Edits to a minibinder against 3-deoxy-manno-octulosonate cytidylyltransferase

The target was bacterial 3-deoxy-manno-octulosonate cytidylyltransferase, which activates a sugar used in lipopolysaccharide synthesis. Its site comprised loops near the N-terminus and neighbouring helices, with both hydrophobic and charged side chains.

Target sequence: MKTVAIIQARMNSERLPGKTLFQISGRPVLQYIIDRLIHCDGIAEIVVATSVMAENDAVDFYCIERKIACHRGPEEDVAKRFIEVLEKYGYESFVRVNGDSPLIDQRLISKGIKIFFNKNYDLVTNVFPRTYPKGQSVEVIKAESFKAAYSKMEEKDDKEHITRYFYSHSNEYEIFNFESGNYYGDIQLSVDTPRDMRVFENIIKKMDRSHWEYSYEDILRIYQNMTE

Starting binder, 89 residues: MDEEELKKMAKNIEKAQYNLIKAIMGEPDKEEVKELAEEVMEDEDYQKDLEKEMKEYMKKYKVKKVTFGLYFLALQKAVQKYFERKEKK

Predicted complex (target, then binder):
């Protein structure tokens, strides 16, 4: 039960330029994601997928220095970046990881991987519908299904939001969604704005153990104590 | 690099500096961020750190030409050091 984790990340975000490598407590946002994926059961390979735009040479340099696989592909076709990684690696499935989710709970990813291999779904997700906090999204995708779907993607939004095609054609796919039990979908743990970056920093500062030892539930407790 | 590329790079740097300062300060008003950004840019220790960090990144990654990505890493580090110095007093 082994898969590849593909982190989509680029420095040229309009709302937070350079957030991918911005350091919180001496560690880049990207490294927080990598740390958690290293501690994820079921992941054999971690690949950072970024674009060929000049800004992203820094991501490539960082990955070379840290000995993390980095793939550079088209700026406008995010789905093509994933296709190119899959063509290089022969895994049956992949995990799509957003570069804006430094507090992703690797236990949820491992759960999604186990569900995927139990029945071999096209997509195992926890966002259809979302019950977990934003920034805790899990998407485990069958490589063959994604390649076939890519050949049918005609809209720019399908290529930018690589799982959109599956959700908009959900009656054509075996999709399994898992839920948190309580609704947390309005809580923002992903980092999109300067305010989100500050919240993330404050959460990290409350941690007295390695950050990957904290589950999403532990993080929610920290977050809720801050917002009181 | 032609004139349009230079203008785009300068704008991206300005936006990056602004957003870094906002992230560090929390949710300050727009005028406070602008004033602080000017203060940071004029600081002699910041200017020395920016130059030093750029040279160190170029050496570390064996790069002979300044690239926007490496310059941005140096910028991030220099801004962080500026605020660390202010906190120590």
């Amino acid at each position: 039960m082994k898969t590849v984790a593909i982190i989509q990340a680029r420095m040229n975000s309009e709302r937070l330029p350079g957030k991918t490598l911005f350091q919180i407590s001496g560690r880049p946002v990207l490294q927080y994601i990598i740390d958690r994926l290293i501690h994820c059961d079921g992941i054999a390979e971690i690949v950072v997928a970024t674009s060929v735009m000049a800004e992203n040479d820094a991501v490539d340099f960082y990955c070379i220095e840290r000995k993390i696989a980095c793939h550079r592909g088209p700026e406008e076709d995010v789905a093509k970046r994933f296709i190119e990684v899959l063509e290089k690696y022969g895994y049956e499935s992949f995990v799509r990881v957003n570069g804006d989710s430094p507090l992703i709970d690797q236990r949820l990813i491992s759960k999604g991987i186990k569900i995927f291999f139990n029945k071999n779904y096209d997509l195992v997700t926890n966002v259809f519908p979302r019950t977990y906090p934003k920034g805790q999204s899990v998407e485990v995708i069958k490589a063959e299904s994604f390649k076939a779907a890519y050949s049918k993607m005609e809209e720019k939004d399908d290529k930018e939001h690589i799982t959109r095609y599956f959700y908009s054609h959900s009656n054509e796919y075996e999709i399994f969604n898992f839920e948190s039990g309580n609704y947390y979908g309005d809580i923002q743990l992903s980092v999109d704005t300067p305010r989100d970056m500050r919240v993330f920093e404050n959460i990290i500062k409350k941690m007295d153990r390695s950050h990957w030892e904290y589950s999403y539930e532990d993080i929610l407790r920290i977050y809720q104590n801050m917002t009181e | 690099m032609d004139e349009e590329e230079l203008k785009k790079m300068a704008k991206n740097i300005e936006k990056a500096q602004y957003n870094l300062i906002k992230a560090i300060m929390g949710e300050p008003d727009k005028e406070e961020v602008k004033e602080l950004a000017e203060e940071v840019m004029e600081d002699e220790d910041y200017q020395k750190d920016l130059e030093k960090e750029m040279k160190e990144y170029m050496k570390k990654y064996k790069v002979k030409k300044v690239t926007f990505g490496l310059y941005f890493l140096a910028l991030q580090k220099a801004v962080q050091k500026y605020f660390e110095r202010k906190e120590k007093k």

All structures and binding outcomes here were computed, not measured. Each mutant was made from the best design so far, called the working design, and compared with it.

The first mutant had asparagine in place of Lys15, a helix 1 residue that hydrogen-bonded to the backbone of target Glu14 and lay against Pro17. The model estimated that this diminished binding, and the edit was dropped. The mutant could not be placed reliably on the target; asparagine may have been too short to reach that backbone.

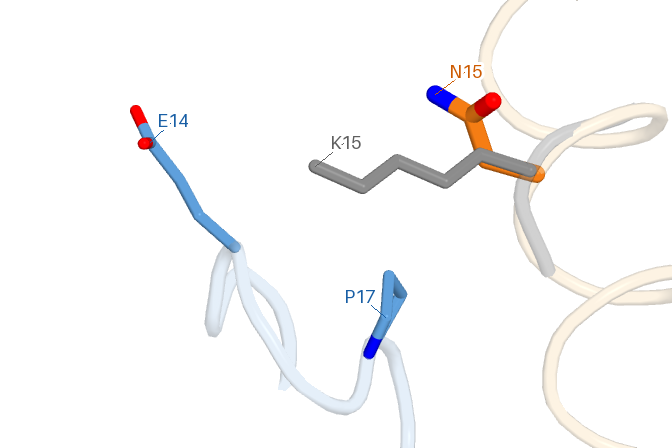
Asparagine (new, orange) in place of Lys15 (old, gray), overlaid on the earlier pose, with target Glu14 and Pro17 (blue). Dashes in these pictures mark polar contacts in a single prediction; the description keeps to bonds found in a majority of the models.

Glycine in place of the same Lys15 was paired with asparagine in place of Thr67, a loop residue hydrogen-bonded to target Asp57. Engagement was predicted to be impaired, so the starting design stayed. The binding geometry was again uncertain. Losing the long lysine could account for both results, although the loop edit may have contributed.

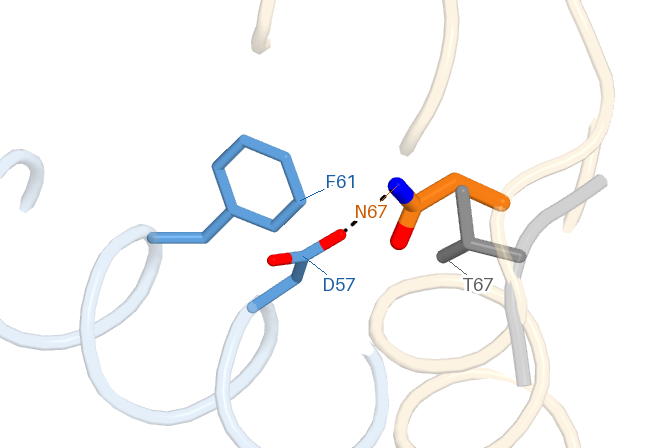
Asparagine in place of Thr67, with target Asp57 and Phe61.

Serine was put in place of Lys22, which rested on target Pro194 from helix 1. All told, this mutant was modelled to bind far more strongly, and it became the working design. Ser22 only grazed target Arg198, but binder Ala23 now met target Phe22 and binder Gln80 gained a hydrogen bond to target Gln23, while binder Lys60 lost its packing against target Glu65. Removing a long, positive side chain near an arginine may have let the helix settle better.

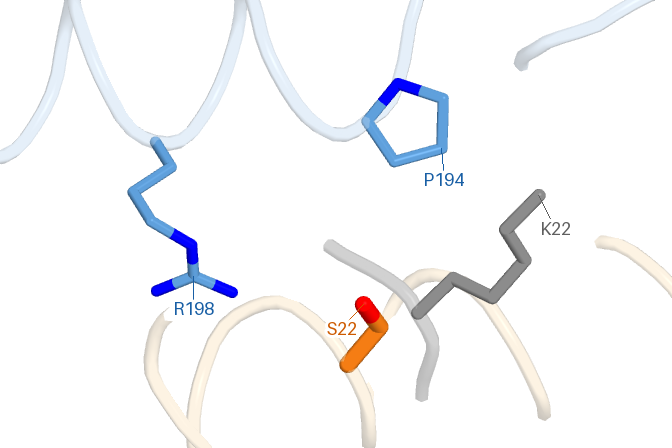
Serine in place of Lys22, with target Pro194 and Arg198.

Glutamine in place of Ser22, beside target Arg198, came with leucine in place of Gln76. From helix 4, Gln76 hydrogen-bonded to the backbone of target Leu21 and Gln23 and leaned on Phe22 and Gln23. Predicted affinity decreased sharply, and both edits were discarded. No dependable arrangement emerged, but leucine's side chain cannot form those hydrogen bonds, which offered one explanation.

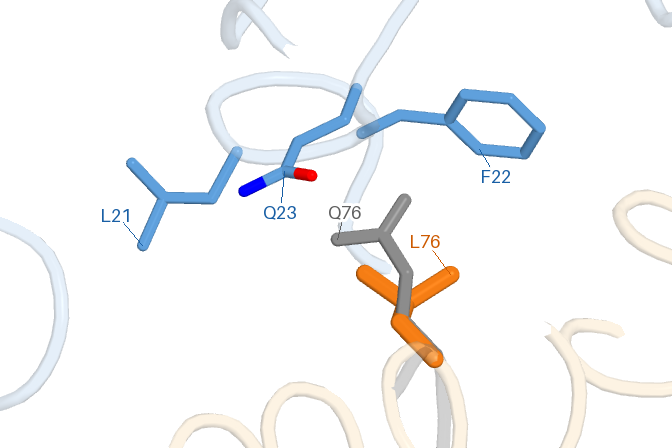
Leucine in place of Gln76, overlaid on the earlier pose, with target Leu21, Phe22 and Gln23.

Asparagine in place of Gln76 altered that same backbone contact alone. In the model it rendered the binder far less sticky toward the target, and glutamine was retained. The new contacts were unresolved. Because asparagine keeps the amide but is one carbon shorter, reach probably mattered here as well as polarity.

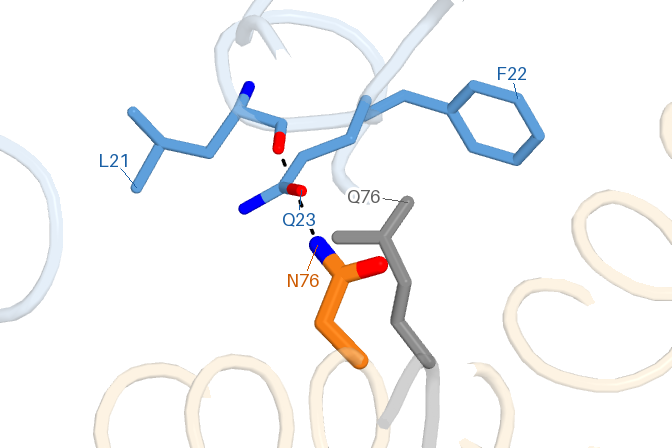
Asparagine in place of Gln76, with target Leu21, Phe22 and Gln23.

The next mutant had alanine in place of Leu20, which touched target Phe22 from helix 1, and asparagine in place of Pro28, a loop residue without a stable target contact. The pair was expected to lower affinity greatly and was set aside. Ala20 still touched Phe22, Asn28 found no steady partner, and binder Gln80 lost its hydrogen bond to target Gln23. Thinner hydrophobic packing or a loop loosened by the loss of proline could have been responsible.

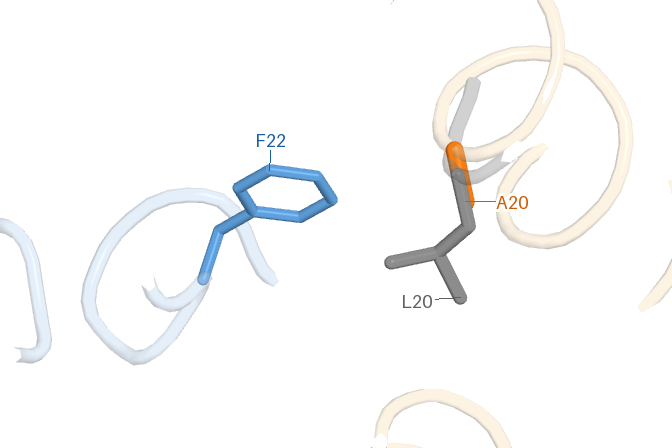
Alanine in place of Leu20, with target Phe22.

Aspartate in place of Ser22, near target Arg198, was combined with methionine in place of Tyr61. This helix 3 tyrosine lay against target Phe61 and Glu65 and hydrogen-bonded to the latter. The model estimated little change in binding, so neither edit was adopted. Asp22 formed a salt bridge with Arg198, and Met61 contacted target Asp57 and Phe61. Binder Tyr57 and Lys60 replaced Val63 and Leu70 against that phenylalanine, and Lys60 lost its salt bridge to Glu65. Gains and losses may have cancelled.

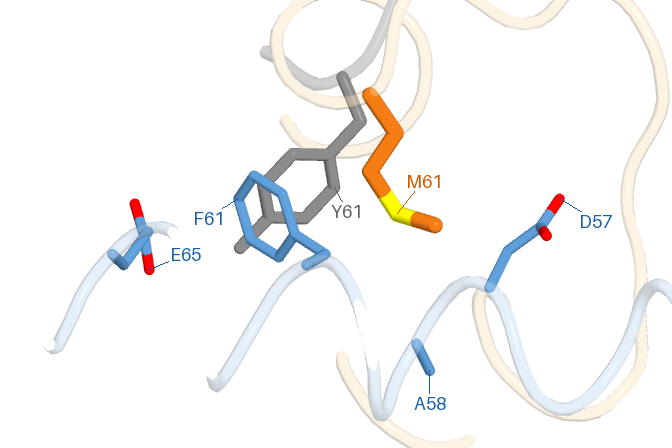
Methionine in place of Tyr61, with target Asp57, Ala58, Phe61 and Glu65.

Threonine went in place of Gly69, a helix 4 residue that brushed target Met11, Glu55 and Ala58. Engagement was predicted to be severely impaired, and glycine stayed. The model gave no trustworthy placement, but a branched side chain probably lacked room where the helix passed so near the target.

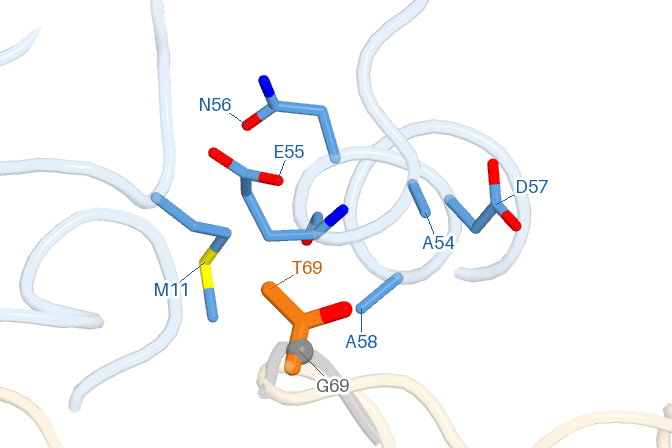
Threonine in place of Gly69, overlaid on the earlier pose, with target Met11 and Ala54 through Ala58.

Valine in place of Leu20 and arginine in place of Tyr61 changed the binder's partners for target Phe22 and for target Phe61 and Glu65, respectively. Overall, the mutant was computed to bind far more weakly and was not kept. Its contacts could not be assigned with confidence. Either the shorter valine or the charged arginine may have fitted poorly against a target phenylalanine.

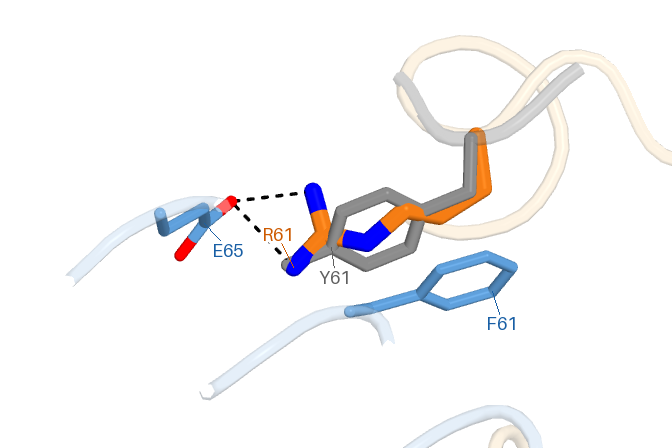
Arginine in place of Tyr61, with target Phe61 and Glu65.

In helix 4, isoleucine went in place of Phe68, which covered target Pro17 and Gly18, and aspartate in place of Phe72, which covered target Met11, Gly18, Leu21 and Phe22. Predicted affinity fell far below that of the working design, and both rings were retained. No reliable complex resulted. Burying a charge in this hydrophobic patch was likely costly, although the two edits were not separated.

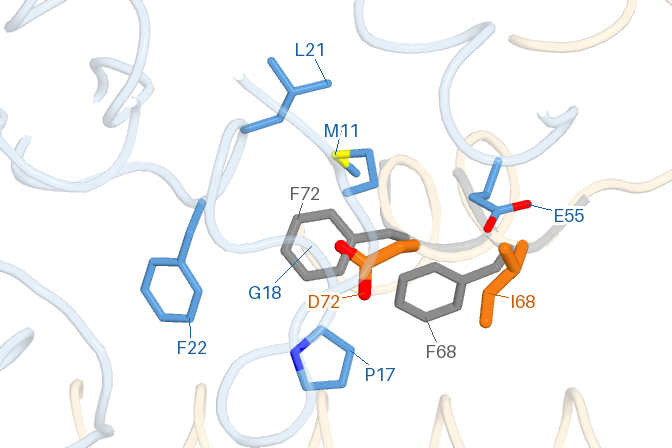
Isoleucine in place of Phe68 and aspartate in place of Phe72, overlaid on the earlier pose, with target Met11, Pro17, Gly18, Leu21, Phe22 and Glu55.

Phenylalanine in place of Ala23, which met target Phe22 from helix 1, accompanied aspartate in place of Glu27, a loop residue that skimmed target Arg195 and Arg198. Together they rendered the binder stickier in the model and entered the working design. Phe23 spanned target Phe22, Ile24, Met197, Arg198 and Glu201, and Asp27 formed salt bridges with both arginines, although binder Gln80 lost its hydrogen bond to target Gln23. Broader packing and charge pairing may both have helped.

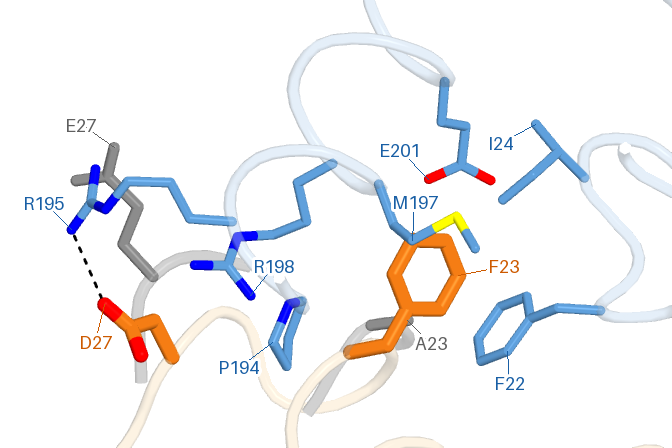
Phenylalanine in place of Ala23 and aspartate in place of Glu27, with target Phe22, Ile24, Arg195, Met197, Arg198 and Glu201.

Phenylalanine in place of Tyr61 removed the hydroxyl from the ring that contacted target Phe61 and Glu65. This was expected to leave affinity about intact, and tyrosine remained. The new ring kept both packing contacts without the hydrogen bond, while binder Asn19 lost touch with target Pro194. The hydroxyl therefore seemed dispensable.

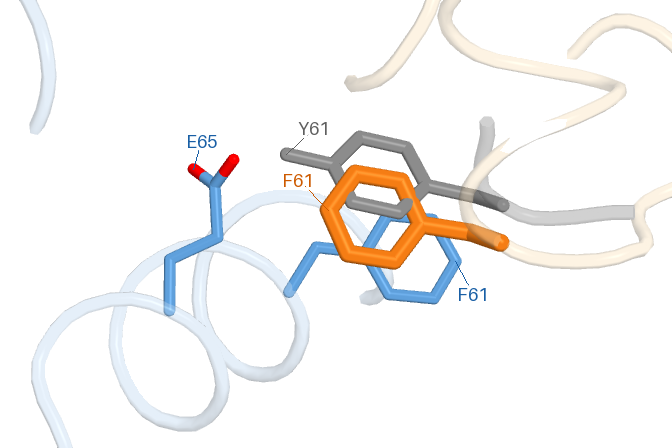
Phenylalanine in place of binder Tyr61, with target Phe61 and Glu65.

Isoleucine in place of Asp27, the partner of target Arg195 and Arg198, was tested with leucine in place of Tyr61, the partner of target Phe61 and Glu65. The model estimated diminished binding, and the pair was dropped. Ile27 made no lasting contact, and Leu61 touched only Phe61. Binder Lys60, Val63 and Phe68 also lost contacts with target Glu65, Phe61 and Glu55, respectively. The missing salt bridges were a plausible cause, alongside reduced packing.

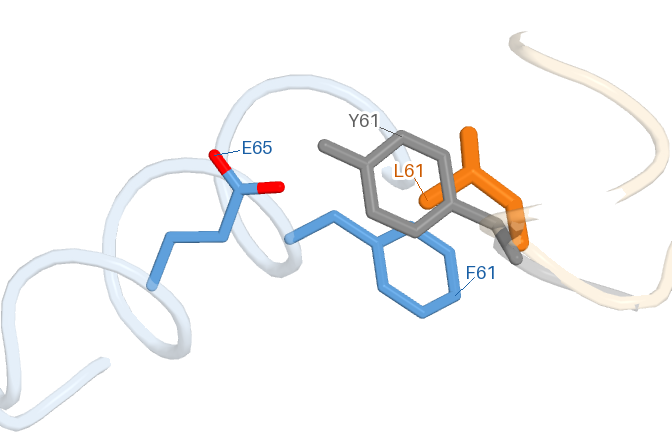
Leucine in place of Tyr61, with target Phe61 and Glu65.

In helix 1, glutamine went in place of Asn12, which touched target Pro17, and leucine in place of Gln17, which had no steady partner on the target. Engagement was predicted to be enhanced, and both edits were carried forward. Gln12 hydrogen-bonded to target Glu55. Binder Lys15 and Ser22 gained packing on target Arg15 and Pro194, respectively, while binder Leu73 left target Ala58. The longer amide may have helped; Leu17 made no stable contact, so the contacts did not explain any part it played.

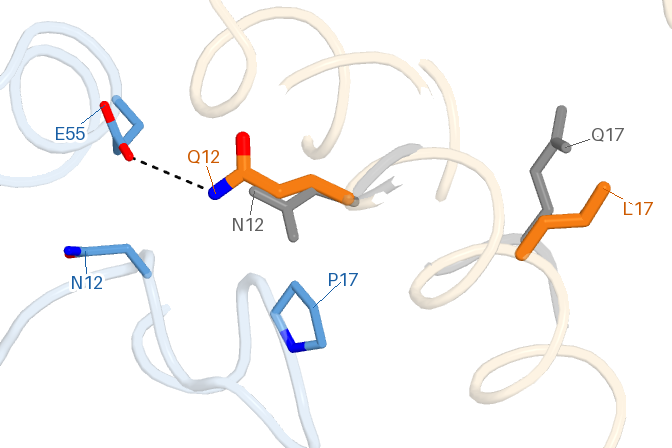
Glutamine in place of binder Asn12 and leucine in place of Gln17, with target Asn12, Pro17 and Glu55.

Tyrosine in place of Gln12, which bonded to target Glu55, was paired with valine in place of Asn19, which hydrogen-bonded to the backbone of target Arg15 and touched Leu16 and Pro194. All told, this mutant was modelled to bind far more weakly and was rejected. Tyr12 only grazed target Pro17, Val19 kept just Leu16, and binder Lys8 lost its salt bridge with Glu55. Losing these polar links probably loosened helix 1 from the target.

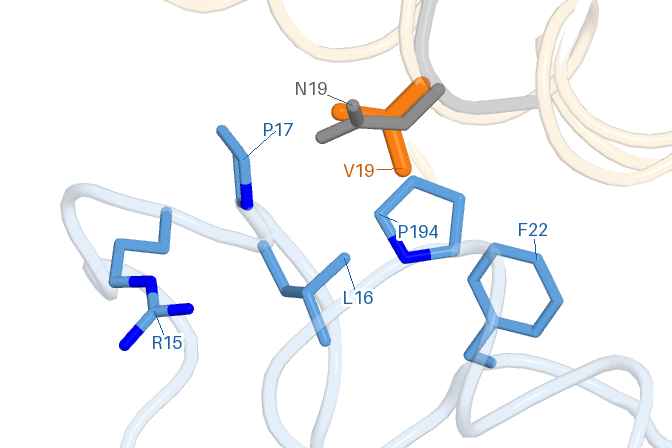
Valine in place of Asn19, with target Arg15, Leu16, Pro17, Phe22 and Pro194.

The best design overall differed from the start by Gln12, Leu17, Ser22, Phe23 and Asp27. It was predicted to bind far better than the starting binder, with a confidently modelled interface.

Final sequence: MDEEELKKMAKQIEKALYNLISFIMGDPDKEEVKELAEEVMEDEDYQKDLEKEMKEYMKKYKVKKVTFGLYFLALQKAVQKYFERKEKK

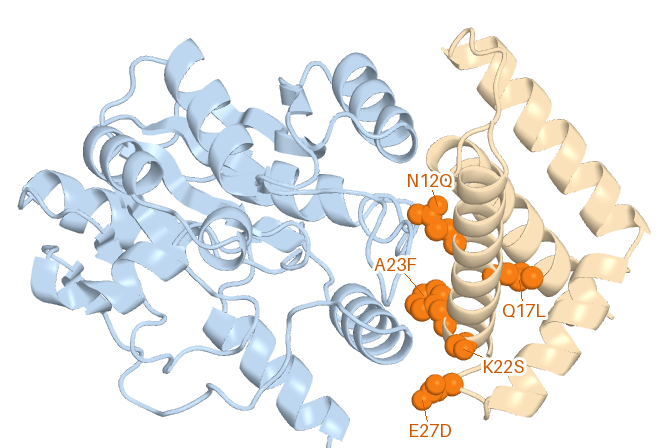
The final complex, with the target pale blue, the binder pale orange and side chains that differ from the start as orange spheres.

The predictions favored a binder that covered the target's hydrophobic loop and hydrogen-bonded to its backbone. Binder Leu20, Phe23, Phe68 and Phe72 supplied large nonpolar side chains, while Lys15, Asn19 and Gln76 supplied polar groups of suitable reach. Around these, the favored design had a small residue at binder position 22, glycine at 69, an aromatic ring at 61 with or without a hydroxyl, glutamine at 12 facing target Glu55, and aspartate at 27 facing target Arg195. Single edits argued against lysine at 22, shortening 15 or 76, and adding bulk at 69. Paired edits argued, less directly, against trimming 20, placing a charge at 72, and putting hydrophobic residues at 12, 19 or 27.